Mutating an antibody Fv against a DUF4440 domain-containing protein

The target is a DUF4440 domain-containing protein from Micrococcales, possibly a single domain of it: MAGDVAELDSILADEFTLTHMTGYVQSKAEWLDAIDTGQMQYHRMETMEATINTEGTTPGLTARTLTDATIWGSRATWRLTLRSWFEPHEDEWVITRTVASTW

The starting Fv has a heavy chain (HC) and a light chain (LC), each numbered sequentially: VH: QVQLQQSDAELVKPGASVKISCKASGYTFTDDYMHWVKQKPEQGLEWIGYINPESGKTKYNEKFKGKATLTADKSSSTAYMQLNSLTSEDSAVYFCKMQSGSYWGQGTTLTVSS VL: DIVMTQSQKFMSTSLGNRVSVTCKASQNLYQVYAWFQQKPGQSPKTLIYSISPHISGVPDRFTGSGSGTDFTLTINNVQSEDLAEYFCQQIFRFPYTFGGGTKLEIK

In silico complex, binder last:
């Protein structure tokens, strides 16, 4: 939906990348298009554990999630570890990179 | 339990049009995309396109632009594919399939014969 | 368009054997593909999404392997109900495309 894409657009840096559990690296534009075409559908996310890394100048978040999603046609509850990094942008924090793996 | 029930087999003349239906049940129809696939006898499978039932947005394989028109009716939870200007090359089994998961319709056989 | 090639059109085997159905893509799919089974007179059934951990209702004797452009569906301990045609499909880029199929016969 256009509203969901617009919200993601606002919290992601222009240079944002998503590394999928397969190792494929998507640009921001590619990921948002995949959501718009239904190749990626995110139905529900539940965070099980979260760890914040504040060392250095680039804050990070590592979260274990249960994500009900369709990922390239395959719908499942995915056990995903999401590692995300943040940078400041105009008085807000934006995500610059997220790396997904399985747990 | 998710089910996709397609309309019955069709026998039609060249030049006519046909509209194949795919009625969805067991899930919220507008929550997933519906795809259509063509299978010719003794040949491979071809992806025709999809429709997003929520928005009506479609995407077509270039080979089927002008041949197929995909629509959806939210109130009846039914997706439709219209095939125009039928020729013998359009004789095939046509399937609907949900984007997510492994749910296929049972197939609709179209025979175009003079 | 991404071309999916299944070079073997027919395969024959005996009950209990192991068989491998191969598929080659014209470009790297980053493991974004699927395998389908189609029994005579039936609609296709998804056996494997390569990125998915498991599909309910599919016997464990069906496994997928490979990477990049070369993919294999392995059927261990072949059973009589495995008489079918097997197709690969790439689901990485539109338009989605299928391999030509491999028919498995059981002697």
């Amino acid at each position: 939906m256009a509203g969901d894409v617009a919200e993601l657009d606002s919290i992601l840096a222009d240079e944002f990348t998503l590394t999928h559990m397969t190792g494929y690296v998507q640009s921001k534009a590619e990921w948002l298009d995949a959501i718009d075409t239904g190749q990626m559908q995110y139905h529900r996310m539940e965070t099980m554990e979260a760890t914040i890394n504040t060392e250095g100048t680039t804050p990070g978040l590592t979260a274990r999630t249960l994500t009900d999603a369709t990922i390239w046609g395959s719908r499942a509850t995915w056990r995903l570890t999401l590692r995300s990094w943040f940078e400041p942008h105009e008085d807000e924090w934006v995500i610059t990179r997220t790396v997904a793996s399985t747990w | 339990q998710v089910q996709l029930q397609q309309s019955d087999a069709e026998l039609v003349k060249p030049g006519a049009s046909v509209k194949i239906s795919c009625k969805a049940s067991g899930y919220t129809f507008t929550d997933d995309y519906m795809h259509w696939v063509k299978q010719k006898p003794e040949q491979g499978l071809e992806w025709i396109g999809y429709i997003n039932p929520e928005s009506g947005k479609t995407k077509y394989n270039e080979k089927f632009k002008g041949k197929a028109t995909l629509t959806a009716d939210k109130s009846s939870s039914t997706a439709y594919m219209q095939l125009n200007s039928l020729t013998s090359e359009d004789s095939a089994v046509y399937f609907c399939k949900m984007q997510s998961g492994s749910y296929w319709g049972q197939g609709t056989t179209l025979t175009v014969s003079s | 368009d991404i071309v999916m090639t299944q070079s073997q059109k027919f395969m024959s085997t005996s009950l209990g054997n192991r068989v491998s159905v191969t598929c080659k893509a014209s470009q790297n799919l980053y493991q974004v593909y699927a395998w389908f089974q189609q029994k005579p007179g039936q609609s296709p059934k998804t056996l494997i999404y390569s990125i998915s951990p498991h599909i309910s209702g599919v016997p464990d004797r069906f496994t997928g392997s490979g990477s990049g452009t070369d993919f294999t569906l392995t059927i261990n301990n072949v059973q009589s109900e495995d008489l079918a045609e097997y197709f690969c499909q790439q689901i990485f880029r539109f338009p989605y495309t299928f391999g030509g199929g491999t028919k498995l016969e059981i002697k």

All structures and binding effects described here are computed, and none has been measured.

What happens when HC Y33Q is paired with LC V32F? Predicted affinity falls. In the starting design, HC Tyr33 of CDR-H1 hydrogen-bonds to the backbone of target Asp36 and lies against Thr37, Gly38 and Gln41, while LC Val32 of CDR-L1 touches target Trp72. The variant cannot be placed reliably. Losing a flat ring or crowding the tryptophan could each be responsible.

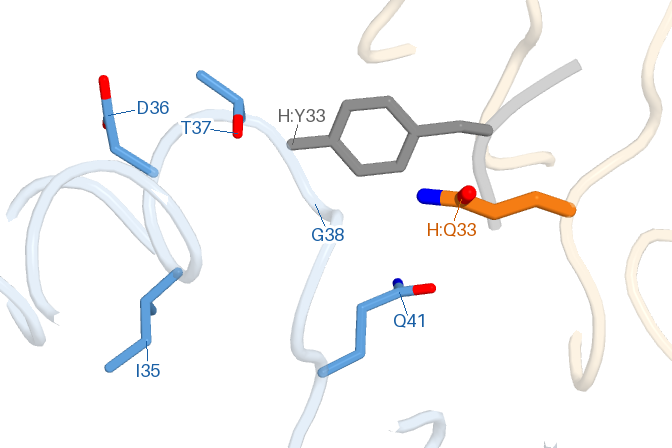
HC Y33Q beside target Asp36, Thr37, Gly38 and Gln41, with the old side chain gray, the new one orange and target residues blue. Each close-up shows one of several predicted models, with close polar atoms joined by dashes; the description keeps to bonds found in a majority of the models.

How does LC I91L, in CDR-L3, fare? Predicted affinity is about the same, and the starting design remains the incumbent, the best so far. LC Ile91 packs against target Trp72, whereas leucine gives up that contact and makes a backbone hydrogen bond to target Gln39. CDR-H3 also loses contacts with target Gly38, Thr70 and Gly73, so gains and losses may cancel.

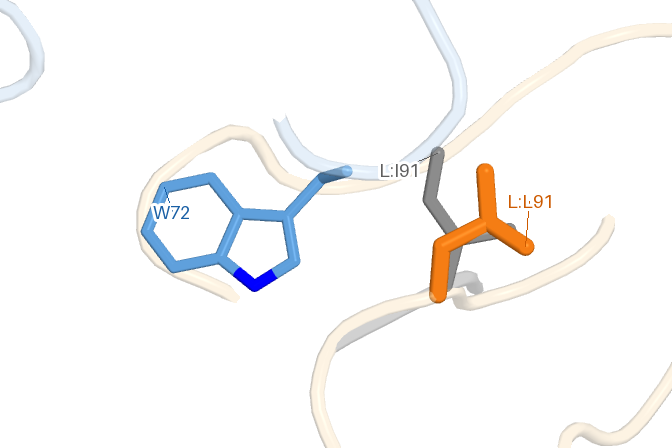
LC I91L beside target Trp72.

What about LC Y49S together with LC F94T? This variant is expected to be a much weaker binder. The framework residue LC Tyr49 covers target Gly73 and Ser74, and LC Phe94 of CDR-L3 rests on target Thr37 and Gln39. No dependable binding mode emerges with the replacements. Small polar side chains probably cover too little surface, though the two effects cannot be separated.

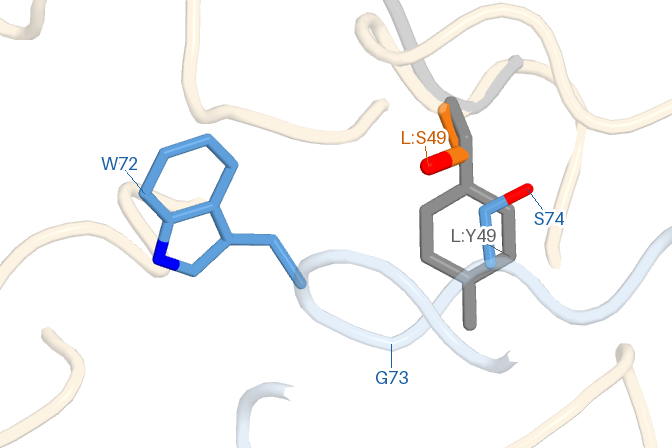
LC Y49S near target Trp72, Gly73 and Ser74, with the variant laid onto the earlier design's pose.

What does LC F94N do alone? It is computed to be strongly unfavorable, and the docking becomes uncertain. Asparagine can form hydrogen bonds, but it lacks the broad face that LC Phe94 presents to target Thr37 and Gln39. This single mutation suggests that the spot where the target's helix gives way to a loop needs a large ring.

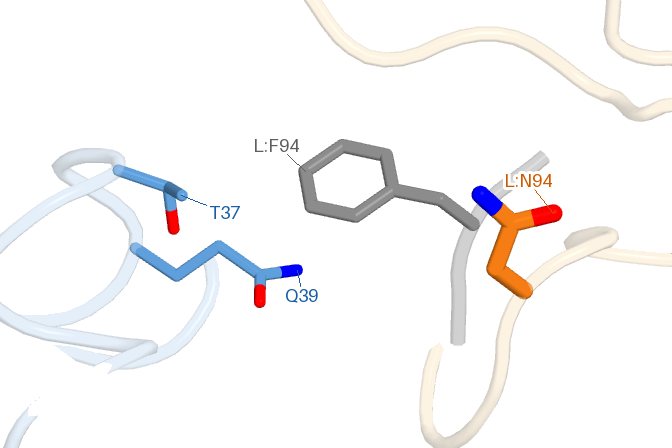
LC F94N beside target Thr37 and Gln39.

How do LC Y30M, S52N and Y96G act together? Predicted affinity falls sharply. In the incumbent, LC Tyr30 of CDR-L1 leans on target Tyr24, LC Ser52 of CDR-L2 hydrogen-bonds to target Ser74, and LC Tyr96 of CDR-L3 only grazes target Gln39. The variant's position is too uncertain to assign new contacts. Removing two rings may cost packing, and glycine may loosen CDR-L3, but no one mutation can be blamed.

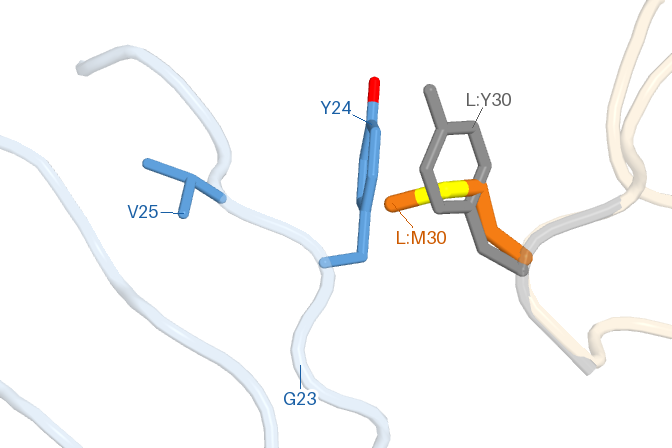
LC Y30M near target Gly23, Tyr24 and Val25, with the variant laid onto the earlier design's pose.

And HC Q99S with LC S52W? The pair is predicted to bind more weakly, with no trustworthy pose. HC Gln99 of CDR-H3 touches target Gly38 and hydrogen-bonds to its backbone, which serine may be too short to reach. Tryptophan replaces the small hydroxyl side chain of LC Ser52, the partner of target Ser74, and may be too bulky there.

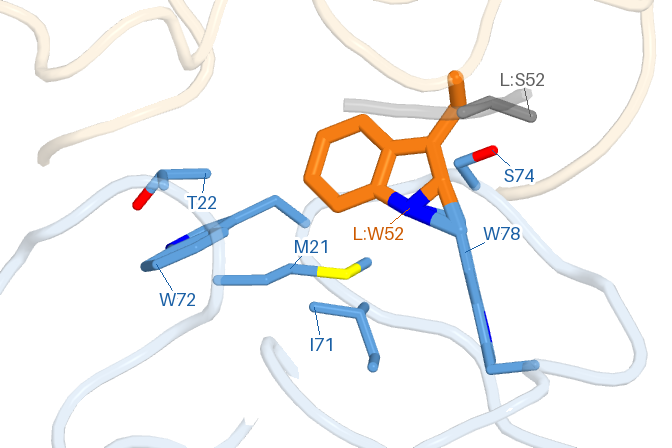
LC S52W near target Ile71, Trp72, Ser74 and Trp78.

What is the effect of LC I91V? Predicted affinity rises, and this variant becomes the incumbent. Valine keeps the packing against target Trp72 and adds a backbone hydrogen bond to target Gln39, although HC Tyr33 loses touch with target Gln41. Unlike leucine, valine shares isoleucine's branching close to the backbone, which may preserve the fit against the tryptophan. The new bond does not involve the side chain, so the contacts only partly explain the gain.

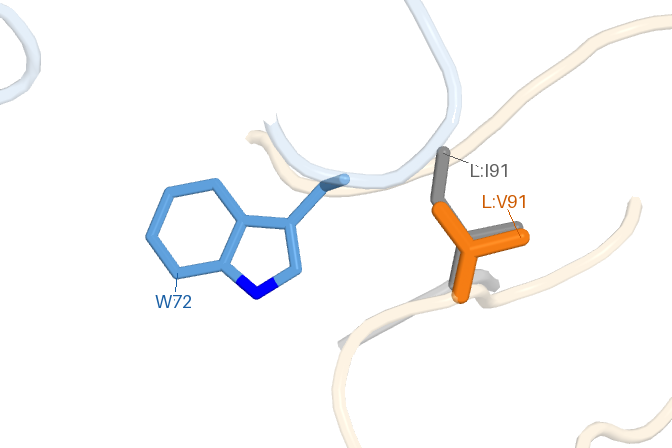
LC I91V beside target Trp72.

What follows from HC Y50K, LC Y49H and LC F92Y on that background? The combination is expected to be a far weaker binder, and its placement is unresolved. Previously HC Tyr50 of CDR-H2 rested on target Thr37, and LC Tyr49 on target Gly73 and Ser74. LC Phe92 of CDR-L3 packed against target Tyr24 and Trp72, with its backbone bonded to Gln39. A charge or an extra hydroxyl may be hard to bury at these sites, but the cause is not isolated.

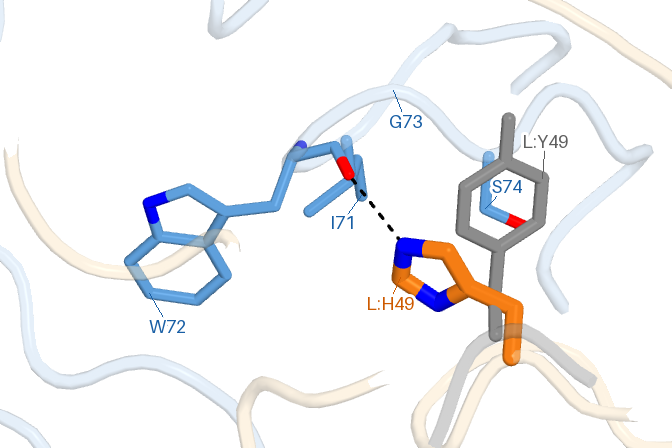
LC Y49H near target Ile71, Trp72, Gly73 and Ser74.

How does HC Y33F fare alongside LC Q31P? The pair is computed to be favorable, and both mutations are carried forward. HC Phe33 still lies against target Thr37 and Gly38 but has no hydroxyl to bond with the backbone of Asp36, so the ring seems to matter more than that bond. LC position 31, in CDR-L1, makes no lasting target contact as either residue. Proline might stiffen the loop, but the contacts do not account for the improvement.

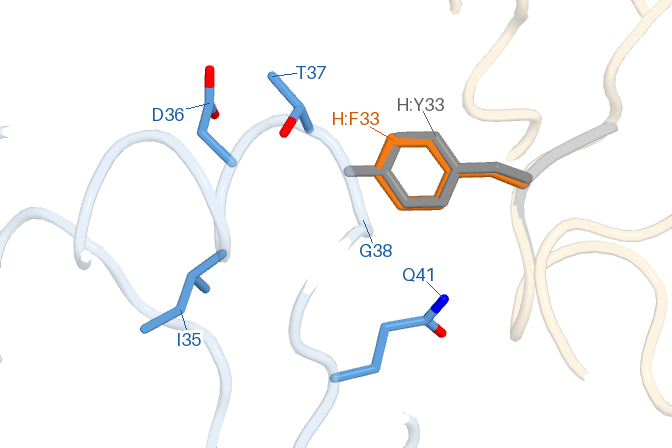
HC Y33F beside target Asp36, Thr37, Gly38 and Gln41.

What if HC D31E accompanies LC Y49S? Predicted affinity falls. HC position 31, in CDR-H1, only brushes target Gln41 and His43 with either acid. LC Ser49 hydrogen-bonds to target Ser74 in place of tyrosine's packing on Gly73 and Ser74. Meanwhile LC Ser52 loses its own bond to target Ser74, and LC Ile51 loses contact with target Trp78. These changes point toward the missing ring, although the HC mutation may contribute.

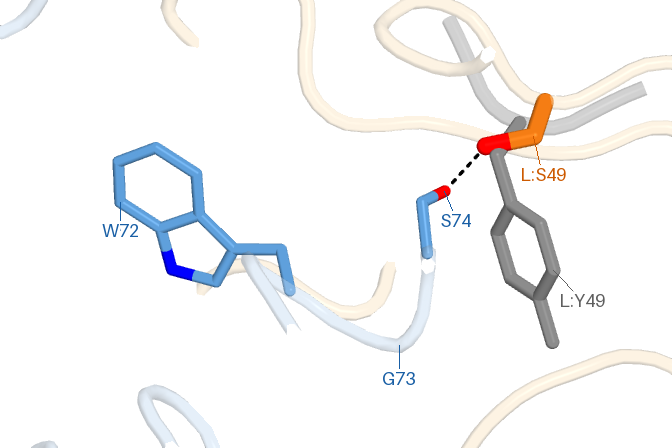
LC Y49S beside target Trp72, Gly73 and Ser74.

What comes of placing three asparagines, HC S100N, LC V32N and LC Y49N? The variant is predicted to bind much more weakly and finds no convincing orientation. HC Ser100 of CDR-H3 had hydrogen-bonded to target Thr70 and packed against it and Arg75. LC Val32 and Tyr49 had covered the target stretch from Trp72 to Ser74. Polar amides are plausibly poor substitutes for that nonpolar surface, and asparagine may also be too large for the serine's place.

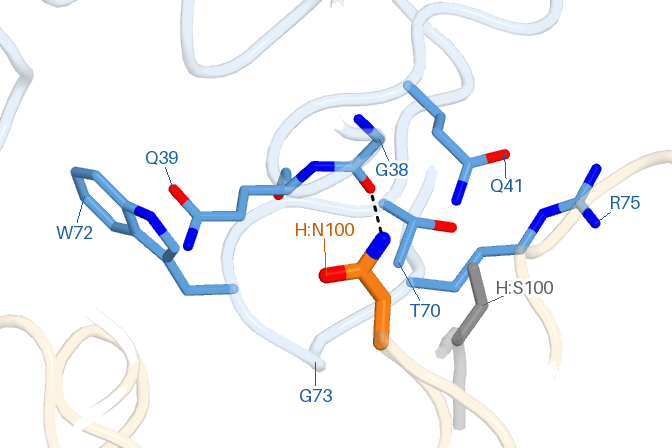
HC S100N near target Thr70, Trp72, Gly73 and Arg75.

How does the set HC Q99N, LC Y30H and LC F94Y compare? It is expected to be a stronger binder and becomes the incumbent. HC Asn99 keeps the hydrogen bond to the backbone of target Gly38 but no longer packs there, and LC His30 rests on target Tyr24 as tyrosine did. LC Tyr94 retains the packing on target Thr37 and Gln39 while adding a hydrogen bond to the Thr37 backbone. HC Phe33 also reaches target Gln41. The added hydroxyl is an appealing explanation, but the credit belongs to the set.

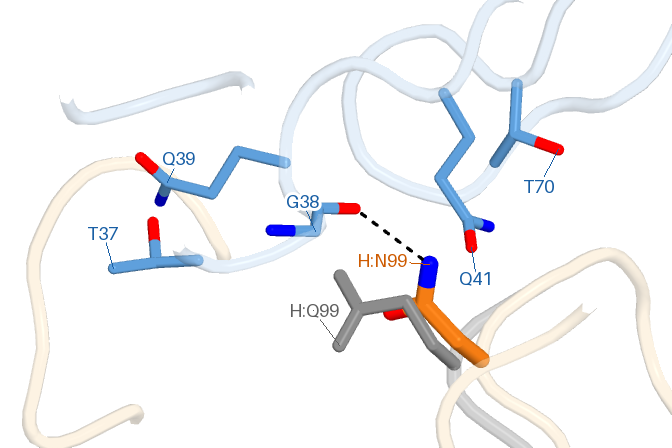
HC Q99N beside target Thr37, Gly38, Gln39 and Thr70.

What about HC Y50R, LC S52D and LC Y94F? Predicted affinity drops steeply. HC Arg50 still touches target Thr37 and now hydrogen-bonds to its backbone, while LC Phe94 keeps its packing but forfeits its bond to that same backbone. LC Asp52 retains serine's contact with target Trp78 and adds a bond to Ser74, and LC Ile51 reaches target Met21. These contacts do not explain so large a loss. One possibility is the cost of burying two charges, neither of which forms a salt bridge with the target.

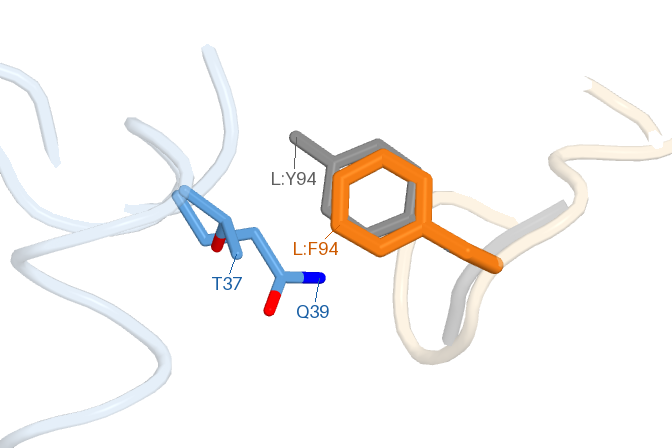
LC Y94F beside target Thr37 and Gln39.

What do LC I51F, V91I and Y94H do together? They are computed to be unfavorable. LC Ile51 of CDR-L2 sits among target Ile71, Trp72 and Trp78, and phenylalanine trades the Trp78 contact for Met21 and Thr22. LC Ile91 makes the same contacts as valine. LC His94 stays on target Thr37 and Gln39 but lacks tyrosine's hydrogen bond. The altered hydrophobic fit, the missing bond or both could be at fault.

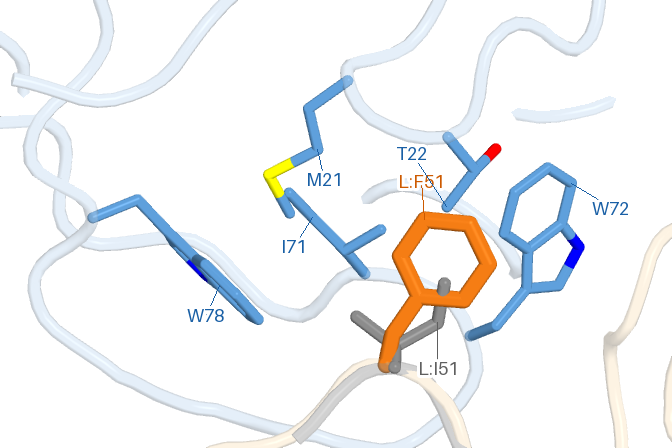
LC I51F beside target Met21, Thr22, Ile71, Trp72 and Trp78.

How is HC S100Q received on its own? It is predicted to bind far more weakly. Glutamine keeps the contact with target Arg75 but loses both the hydrogen bond and the packing that serine makes with target Thr70. A short hydroxyl side chain apparently suits the close approach to this strand, where a longer amide may overshoot. That reading also fits the earlier variant containing HC Asn100.

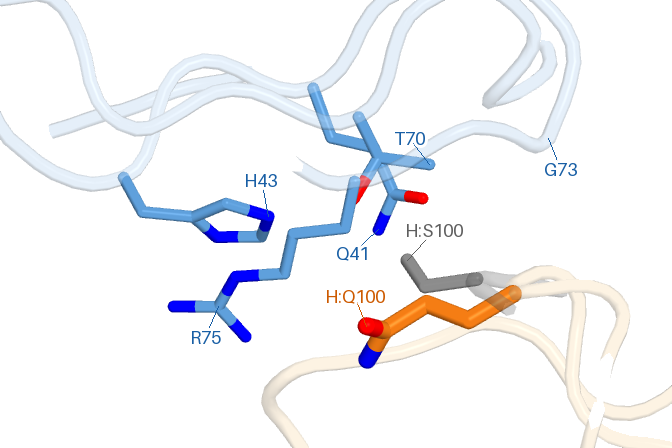
HC S100Q beside target Thr70, Gly73 and Arg75.

And LC Y49H by itself? Predicted affinity is essentially unchanged, so the incumbent stays. Histidine keeps the contact with target Ser74, drops Gly73 and hydrogen-bonds to the backbone of Trp72. LC His30 gains a bond to the backbone of target Tyr24 and LC Pro53 meets target Ala76, but LC Ile51 loses Trp72. A smaller ring thus seems tolerated, hinting that the earlier combination containing LC Y49H suffered mainly from its other mutations.

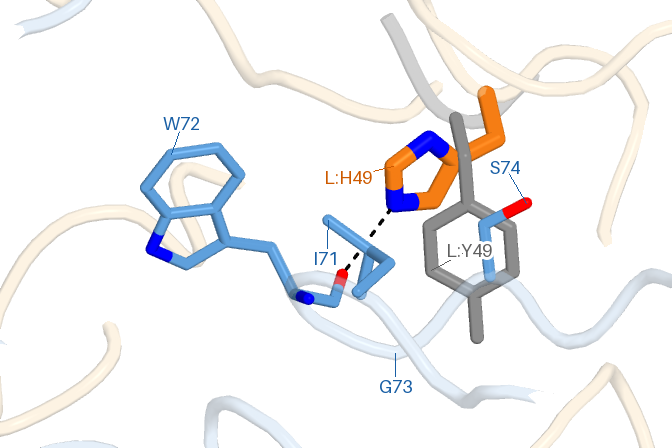
LC Y49H beside target Ile71, Trp72, Gly73 and Ser74.

What does the reversion LC V91I do? It is computed to be roughly neutral, and valine is retained. Both residues pack against target Trp72 and make the backbone hydrogen bond to target Gln39. Valine's earlier advantage therefore seems to depend on the surrounding sequence, since isoleucine now achieves the same arrangement.

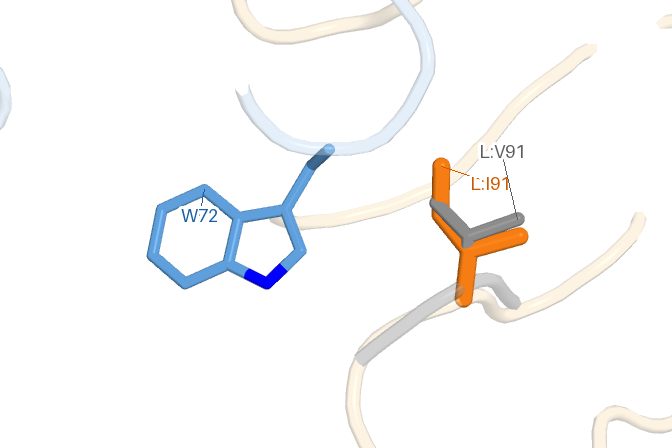
LC V91I beside target Trp72.

The best design overall carries HC Y33F and Q99N with LC Y30H, Q31P, I91V and F94Y. It is predicted to bind far more tightly than the starting Fv, with moderate confidence in the modelled interface. Its sequence is: VH: QVQLQQSDAELVKPGASVKISCKASGYTFTDDFMHWVKQKPEQGLEWIGYINPESGKTKYNEKFKGKATLTADKSSSTAYMQLNSLTSEDSAVYFCKMNSGSYWGQGTTLTVSS VL: DIVMTQSQKFMSTSLGNRVSVTCKASQNLHPVYAWFQQKPGQSPKTLIYSISPHISGVPDRFTGSGSGTDFTLTINNVQSEDLAEYFCQQVFRYPYTFGGGTKLEIK

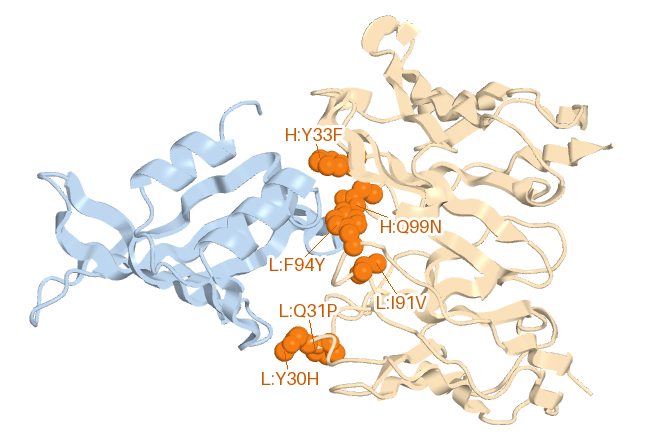
The final complex, with the target pale blue, the binder pale orange and side chains that differ from the start shown as orange spheres.

What does this target want from a binder? Around target Thr37, Gly38 and Gln39, the predictions favor aromatic rings at HC 33, HC 50 and LC 94, with an amide at HC 99 bonding to the Gly38 backbone. LC 94 does best as tyrosine in the combinations tried, while HC 33 can do without a hydroxyl. At target Thr70, they favor the small serine at HC 100.

Around target Trp72 and Trp78, the favored designs have compact, branched hydrophobic residues: valine at LC 32, isoleucine at LC 51, and valine or isoleucine at LC 91. Tyrosine or histidine at LC 49 covers target Ser74, and rings at LC 30 and LC 92 meet target Tyr24. The modelled salt bridges from HC Lys57 to target Asp36 and from LC Arg93 to target Glu30 persist in the best design, as does the bond from HC Asp32 to target Gln41, though none was tested by mutation.

The predictions argue most directly against asparagine at LC 94 and glutamine at HC 100. On the less certain evidence of combined mutations, they also disfavor small polar residues at LC 49, a positive charge at HC 50, and added bulk at LC 32, 51 or 52.